# Reshaping a nanobody against a helix-turn-helix protein

The surface this nanobody covers is a patch of helices and loops, mostly hydrophobic with a few polar side chains. It belongs to a helix-turn-helix domain-containing protein from Micrococcaceae.

Target: MIVKHIKSDTPPTLPLWPDAAHELGIGRSTAYELVRTNQFPIRVLRLGKKILVSRADLNRYLGIDPDHAA

Starting nanobody: QVQLVESGGGLVQAGDSLRLACAASGIIFSLAYIGWFRQAPGKEREYIARINPVRGKTYYADSVKGRYTISRDNAKNTAYLQMNSLKPEDTANYYCAAARTAGDLTTVEEYDYWGQGTQVTVSS

Computed backbone of the complex, before any changes:
Amino acid sequence: MIVKHIKSDTPPTLPLWPDAAHELGIGRSTAYELVRTNQFPIRVLRLGKKILVSRADLNRYLGIDPDHAA
Amino acid sequence: QVQLVESGGGLVQAGDSLRLACAASGIIFSLAYIGWFRQAPGKEREYIARINPVRGKTYYADSVKGRYTISRDNAKNTAYLQMNSLKPEDTANYYCAAARTAGDLTTVEEYDYWGQGTQVTVSS
Repeated sequence: MIVKHIKSDTPPTLPLWPDAAHELGIGRSTAYELVRTNQFPIRVLRLGKKILVSRADLNRYLGIDPDHAA
Repeated sequence: QVQLVESGGGLVQAGDSLRLACAASGIIFSLAYIGWFRQAPGKEREYIARINPVRGKTYYADSVKGRYTISRDNAKNTAYLQMNSLKPEDTANYYCAAARTAGDLTTVEEYDYWGQGTQVTVSS
């Protein structure tokens, strides 16, 4: 039996600022500097001027069990 | 560049306690995974403990669970390993290590940066 992954209301990505940065406990200038210098701890997705972070990758970095992601 | 400097090692008797420190520079410490490993003479480097960034969840190898406590002080860019009830078999060179990305982080290859080590010798 194949278990289909069901989309949740939680977006699959979130903005670097303010969303991801707030969860990491870092300020705006620190967040952008880490990305600019390739020191950000999570892969980023660049869409034009927007910098996004995967929800799944951020949760893994934070040590959040999928049952506690809500 | 990134430096990790361990301190607090020394010669102690069985049953004693020691606290090791790992001072970090050149890295955003609050965002780093910090691990402790040890290497006894003639043995491979052994995973002991790690502490996650941000939320600070801790993990321990079975060989030290209940006797060792890892902690971090992000304001001082320093991690600690409190070692209690020391035994002669705990004699080893103790290494601090840092990683920037998630993983199991129980293997040497998963850590990006390493300290030079601090010797702990436990006599009976």

Every structure and every shift in binding here is computed, not measured. Numbering is sequential along each chain, not by an antibody scheme, and each round changes the running best, initially the starting nanobody.

## V54L+E110D

What does V54L+E110D do to complex formation? It is predicted to disfavour it.

The binder's Val54, in CDR2, rests against target Leu24 and Leu62, while Glu110 in CDR3 has no lasting contact. The variant has no reliable pose. Leucine may crowd the site, but the two changes cannot be separated.

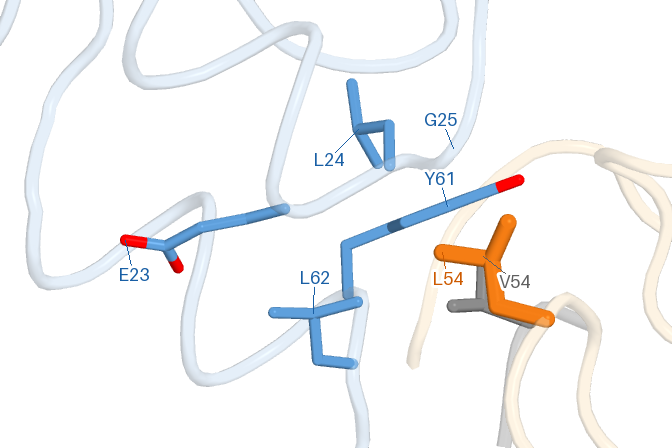
V54L near target Leu24, Tyr61 and Leu62, with the old side chain gray, the new one orange and target residues blue. Throughout, dashed lines are the polar contacts of just the one model drawn; some don't hold up in repeat predictions, and the text doesn't count them.

## P53G

Does P53G weaken or strengthen the association? In the model, it weakens it.

Pro53 in the binder's CDR2 lies against target Tyr61. With glycine, the complex is uncertain, perhaps because the loop loses both a packing surface and proline's stiffness.

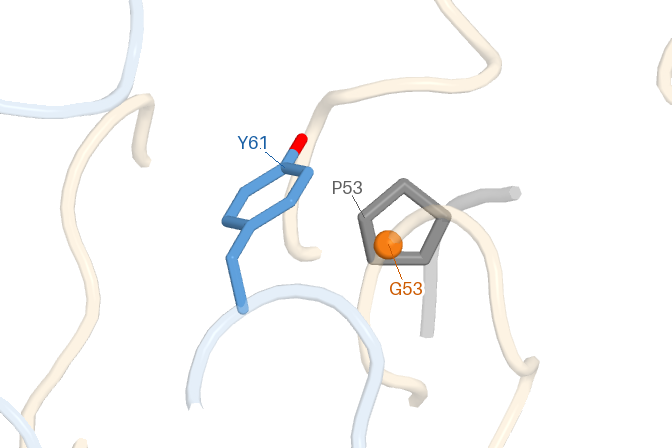
P53G beside target Tyr61.

## L31T

Is L31T likely to harm binding? Yes, harm is predicted.

The binder's Leu31, in CDR1, nestles against target Ile26 and Pro41, and its backbone hydrogen-bonds to target Tyr61. The threonine variant cannot be placed confidently. A shorter, more polar side chain probably fills this greasy spot poorly.

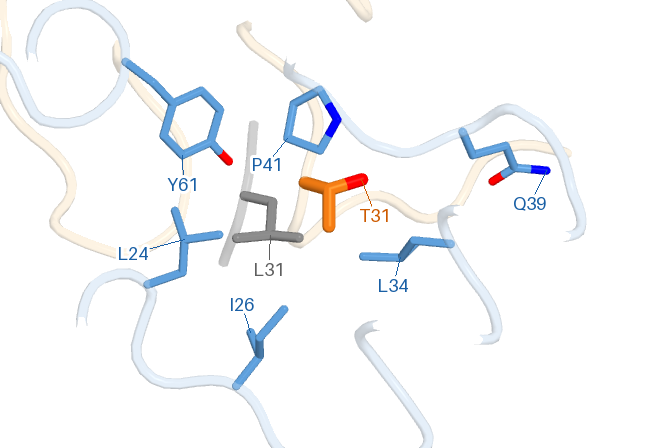
L31T near target Ile26, Pro41 and Tyr61.

## P53Y

Is binding worse or better with P53Y? Worse, by prediction.

Tyrosine replaces the compact ring that meets target Tyr61, and no clear pose emerges. With both glycine and tyrosine faring worse, proline's particular shape seems to matter.

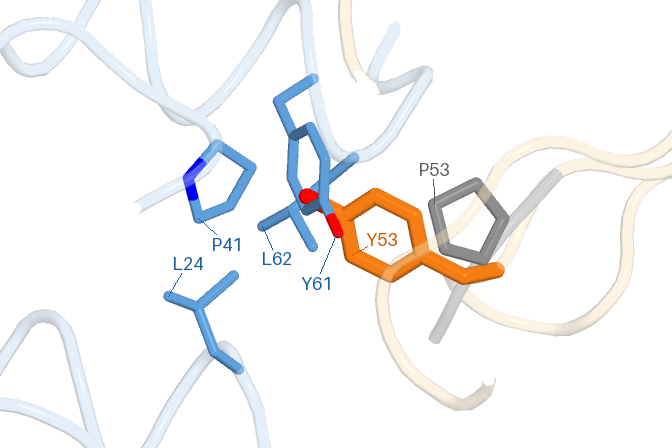
P53Y laid onto the earlier pose, near target Tyr61 and Leu62.

## R100A

Is R100A predicted to strengthen or weaken binding? To weaken it.

The binder's Arg100, in CDR3, hydrogen-bonds to target Gln39. Alanine leaves the pose in doubt, possibly because it is too short to reach the target.

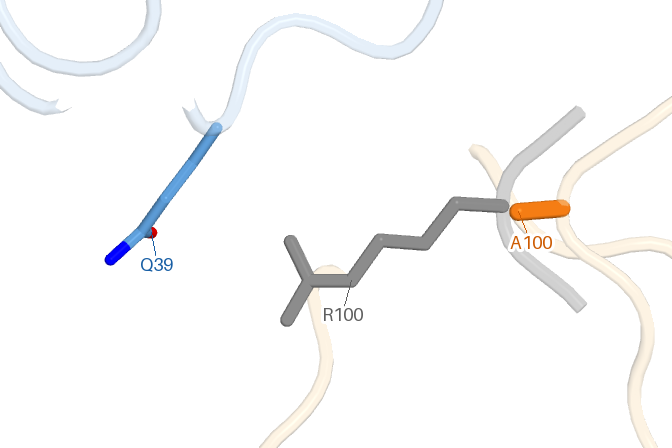
R100A beside target Gln39.

## R100P

How would binding shift with R100P? It is expected to weaken.

Proline also gives up the bond to target Gln39, and the modelled complex is again unreliable. It lacks reach and may constrain CDR3 as well.

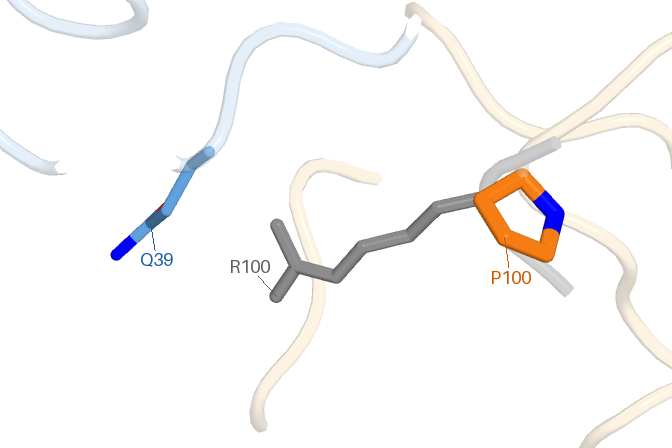
R100P beside target Gln39.

## T101R

What does T101R do to complex formation? It is predicted to favour it, making this the running best.

Thr101 in the binder's CDR3 only grazes target Pro41, whereas arginine brushes Asn38, Phe40 and Pro41. Its length may help, though such light contacts do not fully explain the gain.

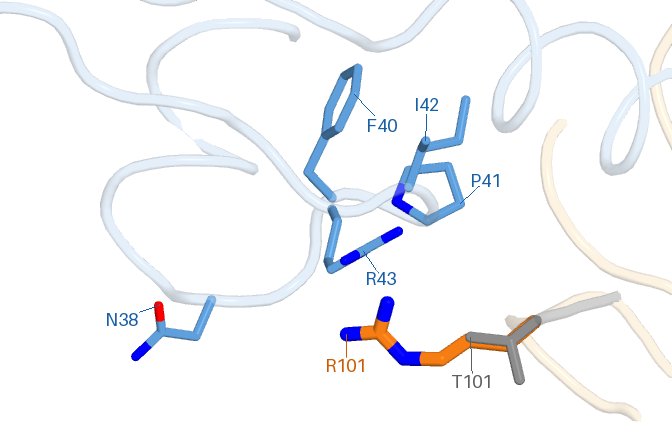
T101R near target Asn38, Phe40 and Pro41.

## N52D+R100K

Does N52D+R100K weaken or strengthen the association? The model has it weakening sharply.

In the running best, Asn52 of CDR2 skims target Gly63, and Arg100 now only brushes target Gln39, Pro41 and Tyr61. The variant has no dependable pose. A new negative charge near a hydrophobic patch could be costly, but lysine may share the blame.

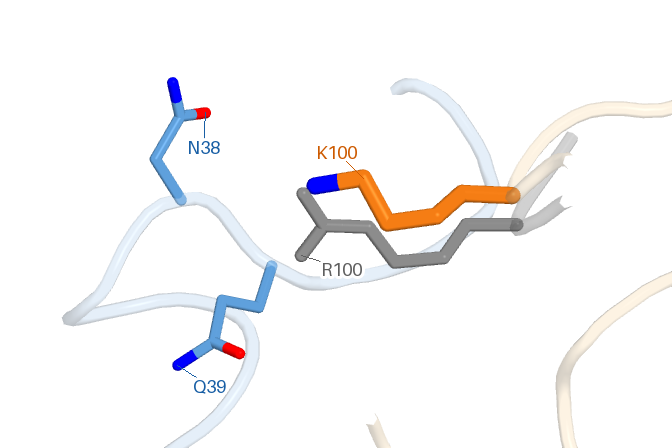
R100K near target Asn38 and Gln39.

## Y33F

Is Y33F likely to harm binding? No, a benefit is predicted, and it joins the running best.

Tyr33 in the binder's CDR1 leans on target Tyr61 and hydrogen-bonds to its backbone. Phenylalanine loses that bond but keeps the packing, while the binder's Arg100 gains a bond to the backbone of target Asn38. The ring seems to be what counts. A hydroxyl must shed water to enter an interface, and its bond may not repay that cost.

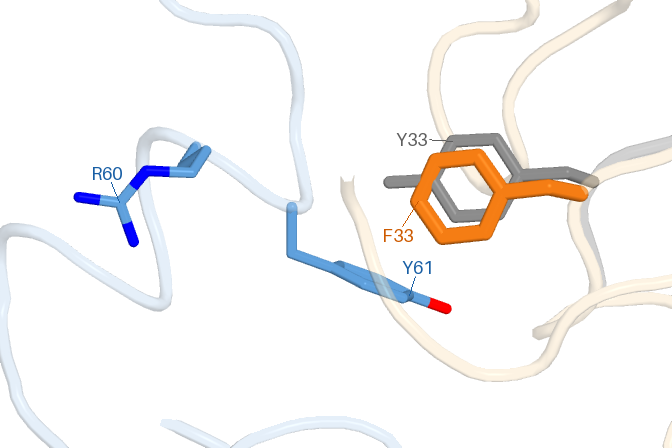
Y33F beside target Arg60 and Tyr61.

## L31I

Is binding worse or better with L31I? Much worse, according to the model.

Isoleucine keeps leucine's backbone bond to target Tyr61 and its contact with Pro41, but loses Ile26. The two side chains differ only in where they branch, so this spot apparently selects for shape as well as hydrophobicity.

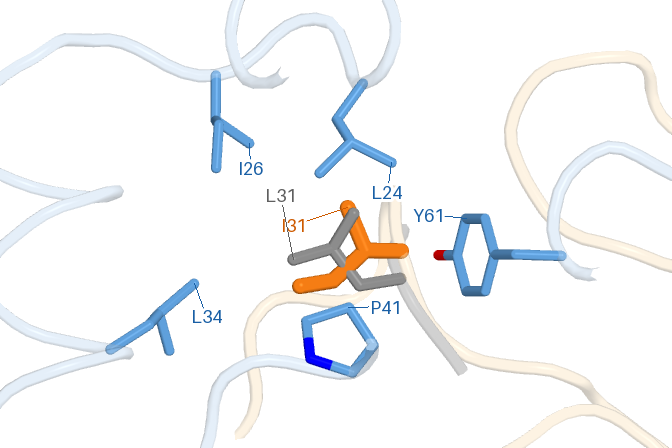
L31I near target Ile26, Pro41 and Tyr61.

## L31R+R100K

Is L31R+R100K predicted to strengthen or weaken binding? To weaken it greatly.

One change puts a charge where leucine meets target Ile26 and Pro41, and the other replaces the arginine bonded to the backbone of target Asn38. No trustworthy pose results. Burying a charge is a plausible cause, though neither change is tested alone.

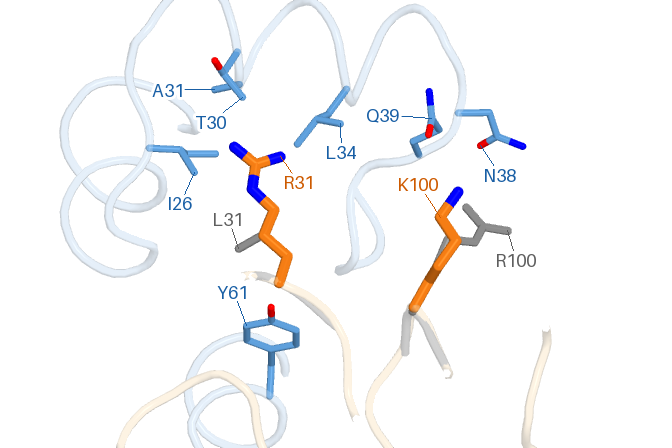
L31R+R100K laid onto the earlier pose, near target Ile26, Asn38 and Tyr61.

## I28M+F33W

How would binding shift with I28M+F33W? It is expected to fall steeply.

In the binder's CDR1, Ile28 sits against target Leu34 and Phe33 against target Tyr61. The variant's placement is uncertain. Tryptophan's bulk or methionine's flexibility could each spoil the fit.

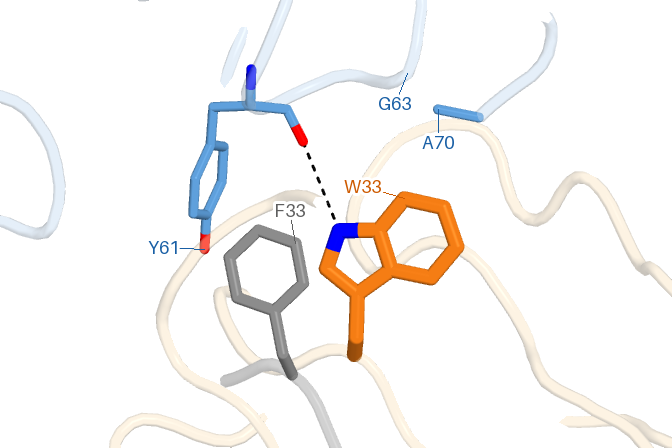
F33W near target Tyr61 and Gly63.

## F33H

What does F33H do to complex formation? It is predicted to disfavour it strongly.

Histidine offers target Tyr61 a smaller, more polar ring, and the model finds no convincing pose. Being aromatic is apparently not enough here.

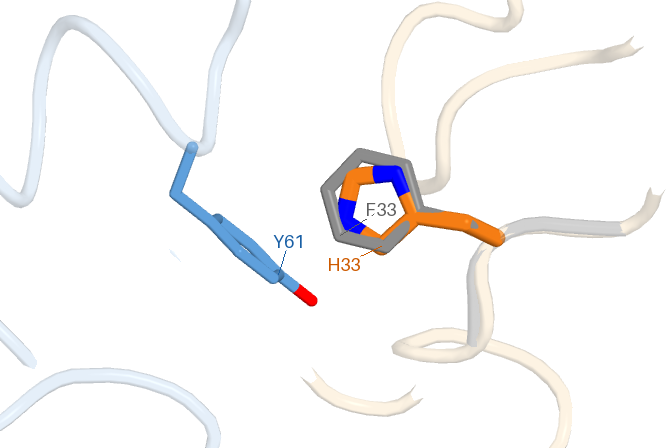
F33H laid onto the earlier pose, beside target Tyr61.

## L31N

Does L31N weaken or strengthen the association? It weakens it considerably in the model.

Asparagine holds none of leucine's contacts with target Ile26, Pro41 and Tyr61, and the nanobody shifts. Its Ile28, Val54 and Arg55 let go of target Leu34, Leu24 and Ile64, respectively. Its Asn52 and Arg55 now bond to the target backbone at Arg60 and Leu62, and Val54 meets target Tyr61, but these gains do not compensate. Leu31 looks like an anchor for the whole pose.

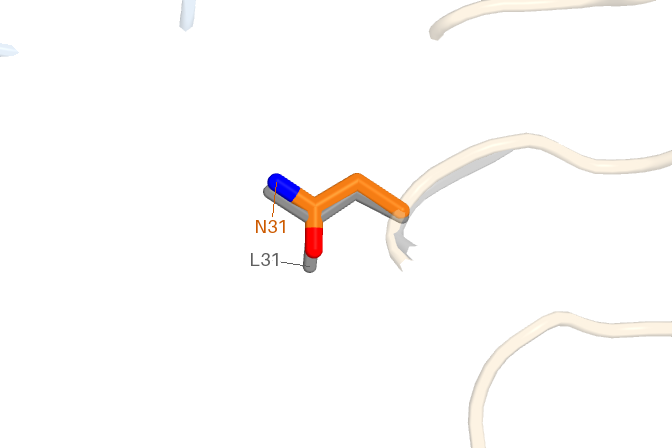
L31N with the old binder laid onto the new pose, where no target residue is close enough to draw.

## F33A

Is F33A likely to harm binding? Yes, severe harm is predicted.

Alanine loses the ring's steady contact with target Tyr61, and the binder's Arg100 loses its bond to target Asn38. The binder's Ala102 picks up contact with that tyrosine, but a methyl group is probably a poor substitute for a ring.

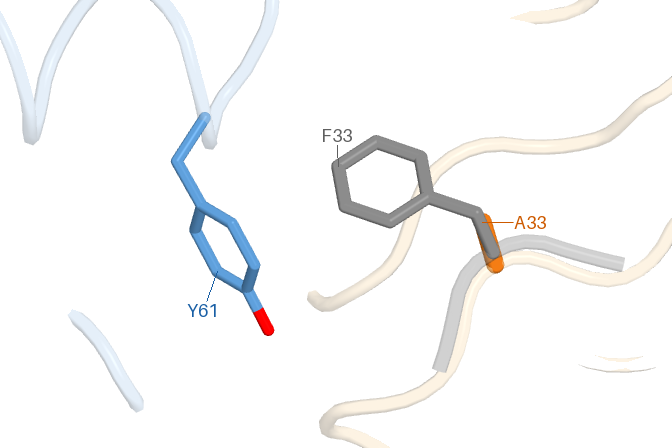
F33A beside target Tyr61.

## V54R+R100N

Is binding worse or better with V54R+R100N? The prediction is far worse.

Arginine brings bulk and charge to valine's place against target Leu24 and Leu62, while asparagine shortens the side chain that reaches target Asn38. Either could explain why no credible pose appears.

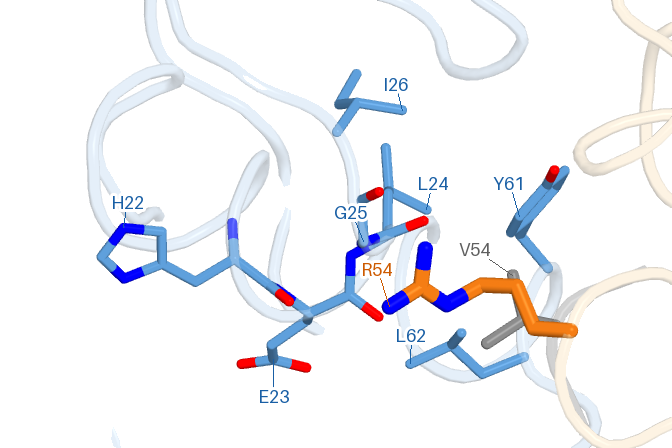
V54R laid onto the earlier pose, near target Glu23, Leu24 and Leu62.

## N52L

Is N52L predicted to strengthen or weaken binding? To strengthen it, so it enters the running best.

Where asparagine skims only target Gly63, leucine lightly touches Tyr61, Leu62 and Gly63. The binder's Lys57 now lies against target Gly63 and hydrogen-bonds to its backbone, although Arg100 loses its bond to target Asn38. A nonpolar side chain may help CDR2 settle along this stretch.

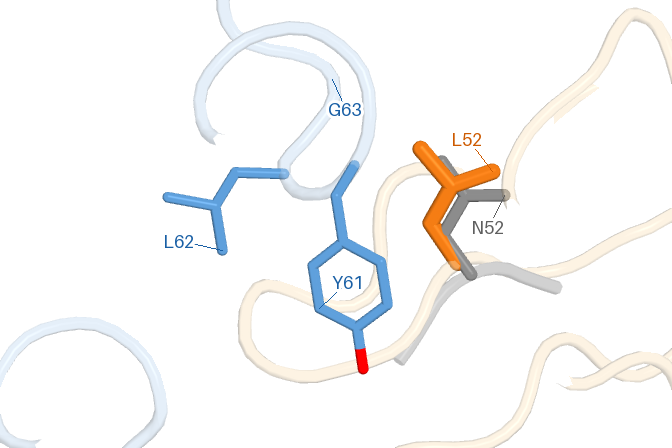
N52L near target Tyr61, Leu62 and Gly63.

## R55L+R100M

How would binding shift with R55L+R100M? It is expected to strengthen, and both changes are kept.

Arg55 in the binder's CDR2 contacts target Ile64, and leucine adds Leu62. Met100 grazes target Pro41 and Tyr61 as arginine did, but no longer Gln39. Shedding two charges plausibly suits this hydrophobic surface, though neither change can take the credit alone.

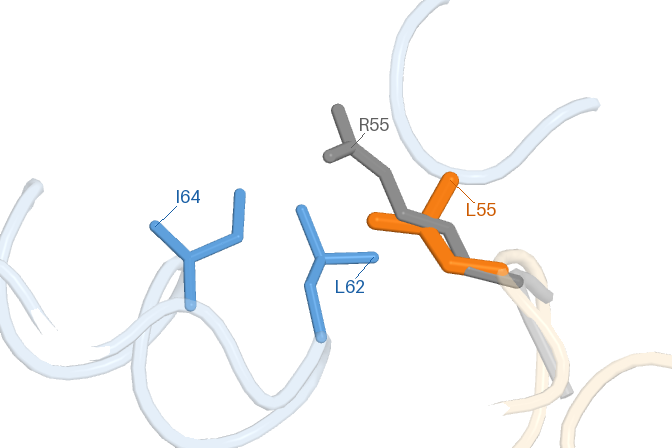
R55L beside target Leu62 and Ile64.

## The best design

The overall best carries Y33F+N52L+R55L+R100M+T101R and is predicted to bind far better than the starting nanobody.

Its sequence: QVQLVESGGGLVQAGDSLRLACAASGIIFSLAFIGWFRQAPGKEREYIARILPVLGKTYYADSVKGRYTISRDNAKNTAYLQMNSLKPEDTANYYCAAAMRAGDLTTVEEYDYWGQGTQVTVSS

In its confidently modelled interface, Arg101 hydrogen-bonds to the backbone of target Phe40, and Ala102 rests on target Arg60.

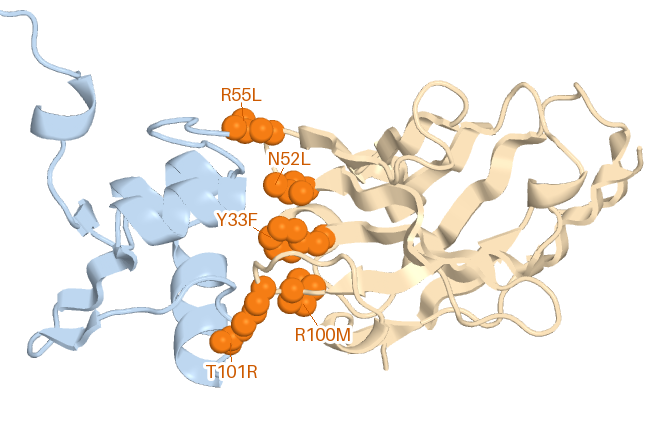
The whole complex, with the target pale blue, the binder pale orange and side chains that differ from the start as orange spheres.

## What this target wants

The predictions favour well-fitted hydrophobic side chains around target Tyr61. On the binder, that means Phe33 and Pro53 against the tyrosine, and Leu31 bonded to it through the backbone while covering target Ile26. The binder's Ile28 covers target Leu34, and Val54 covers target Leu24 and Leu62, though neither is tested alone.

Around that core, the models favour leucine at binder position 52, arginine at 101, and Leu55 together with Met100. The binder's long Lys57 and Arg101 supply hydrogen bonds to the target's backbone.

They disfavour polar or differently branched side chains at binder position 31, histidine or alanine at 33, glycine or tyrosine at 53, and alanine or proline at 100. Pairs that add bulk or charge to the core also fare poorly.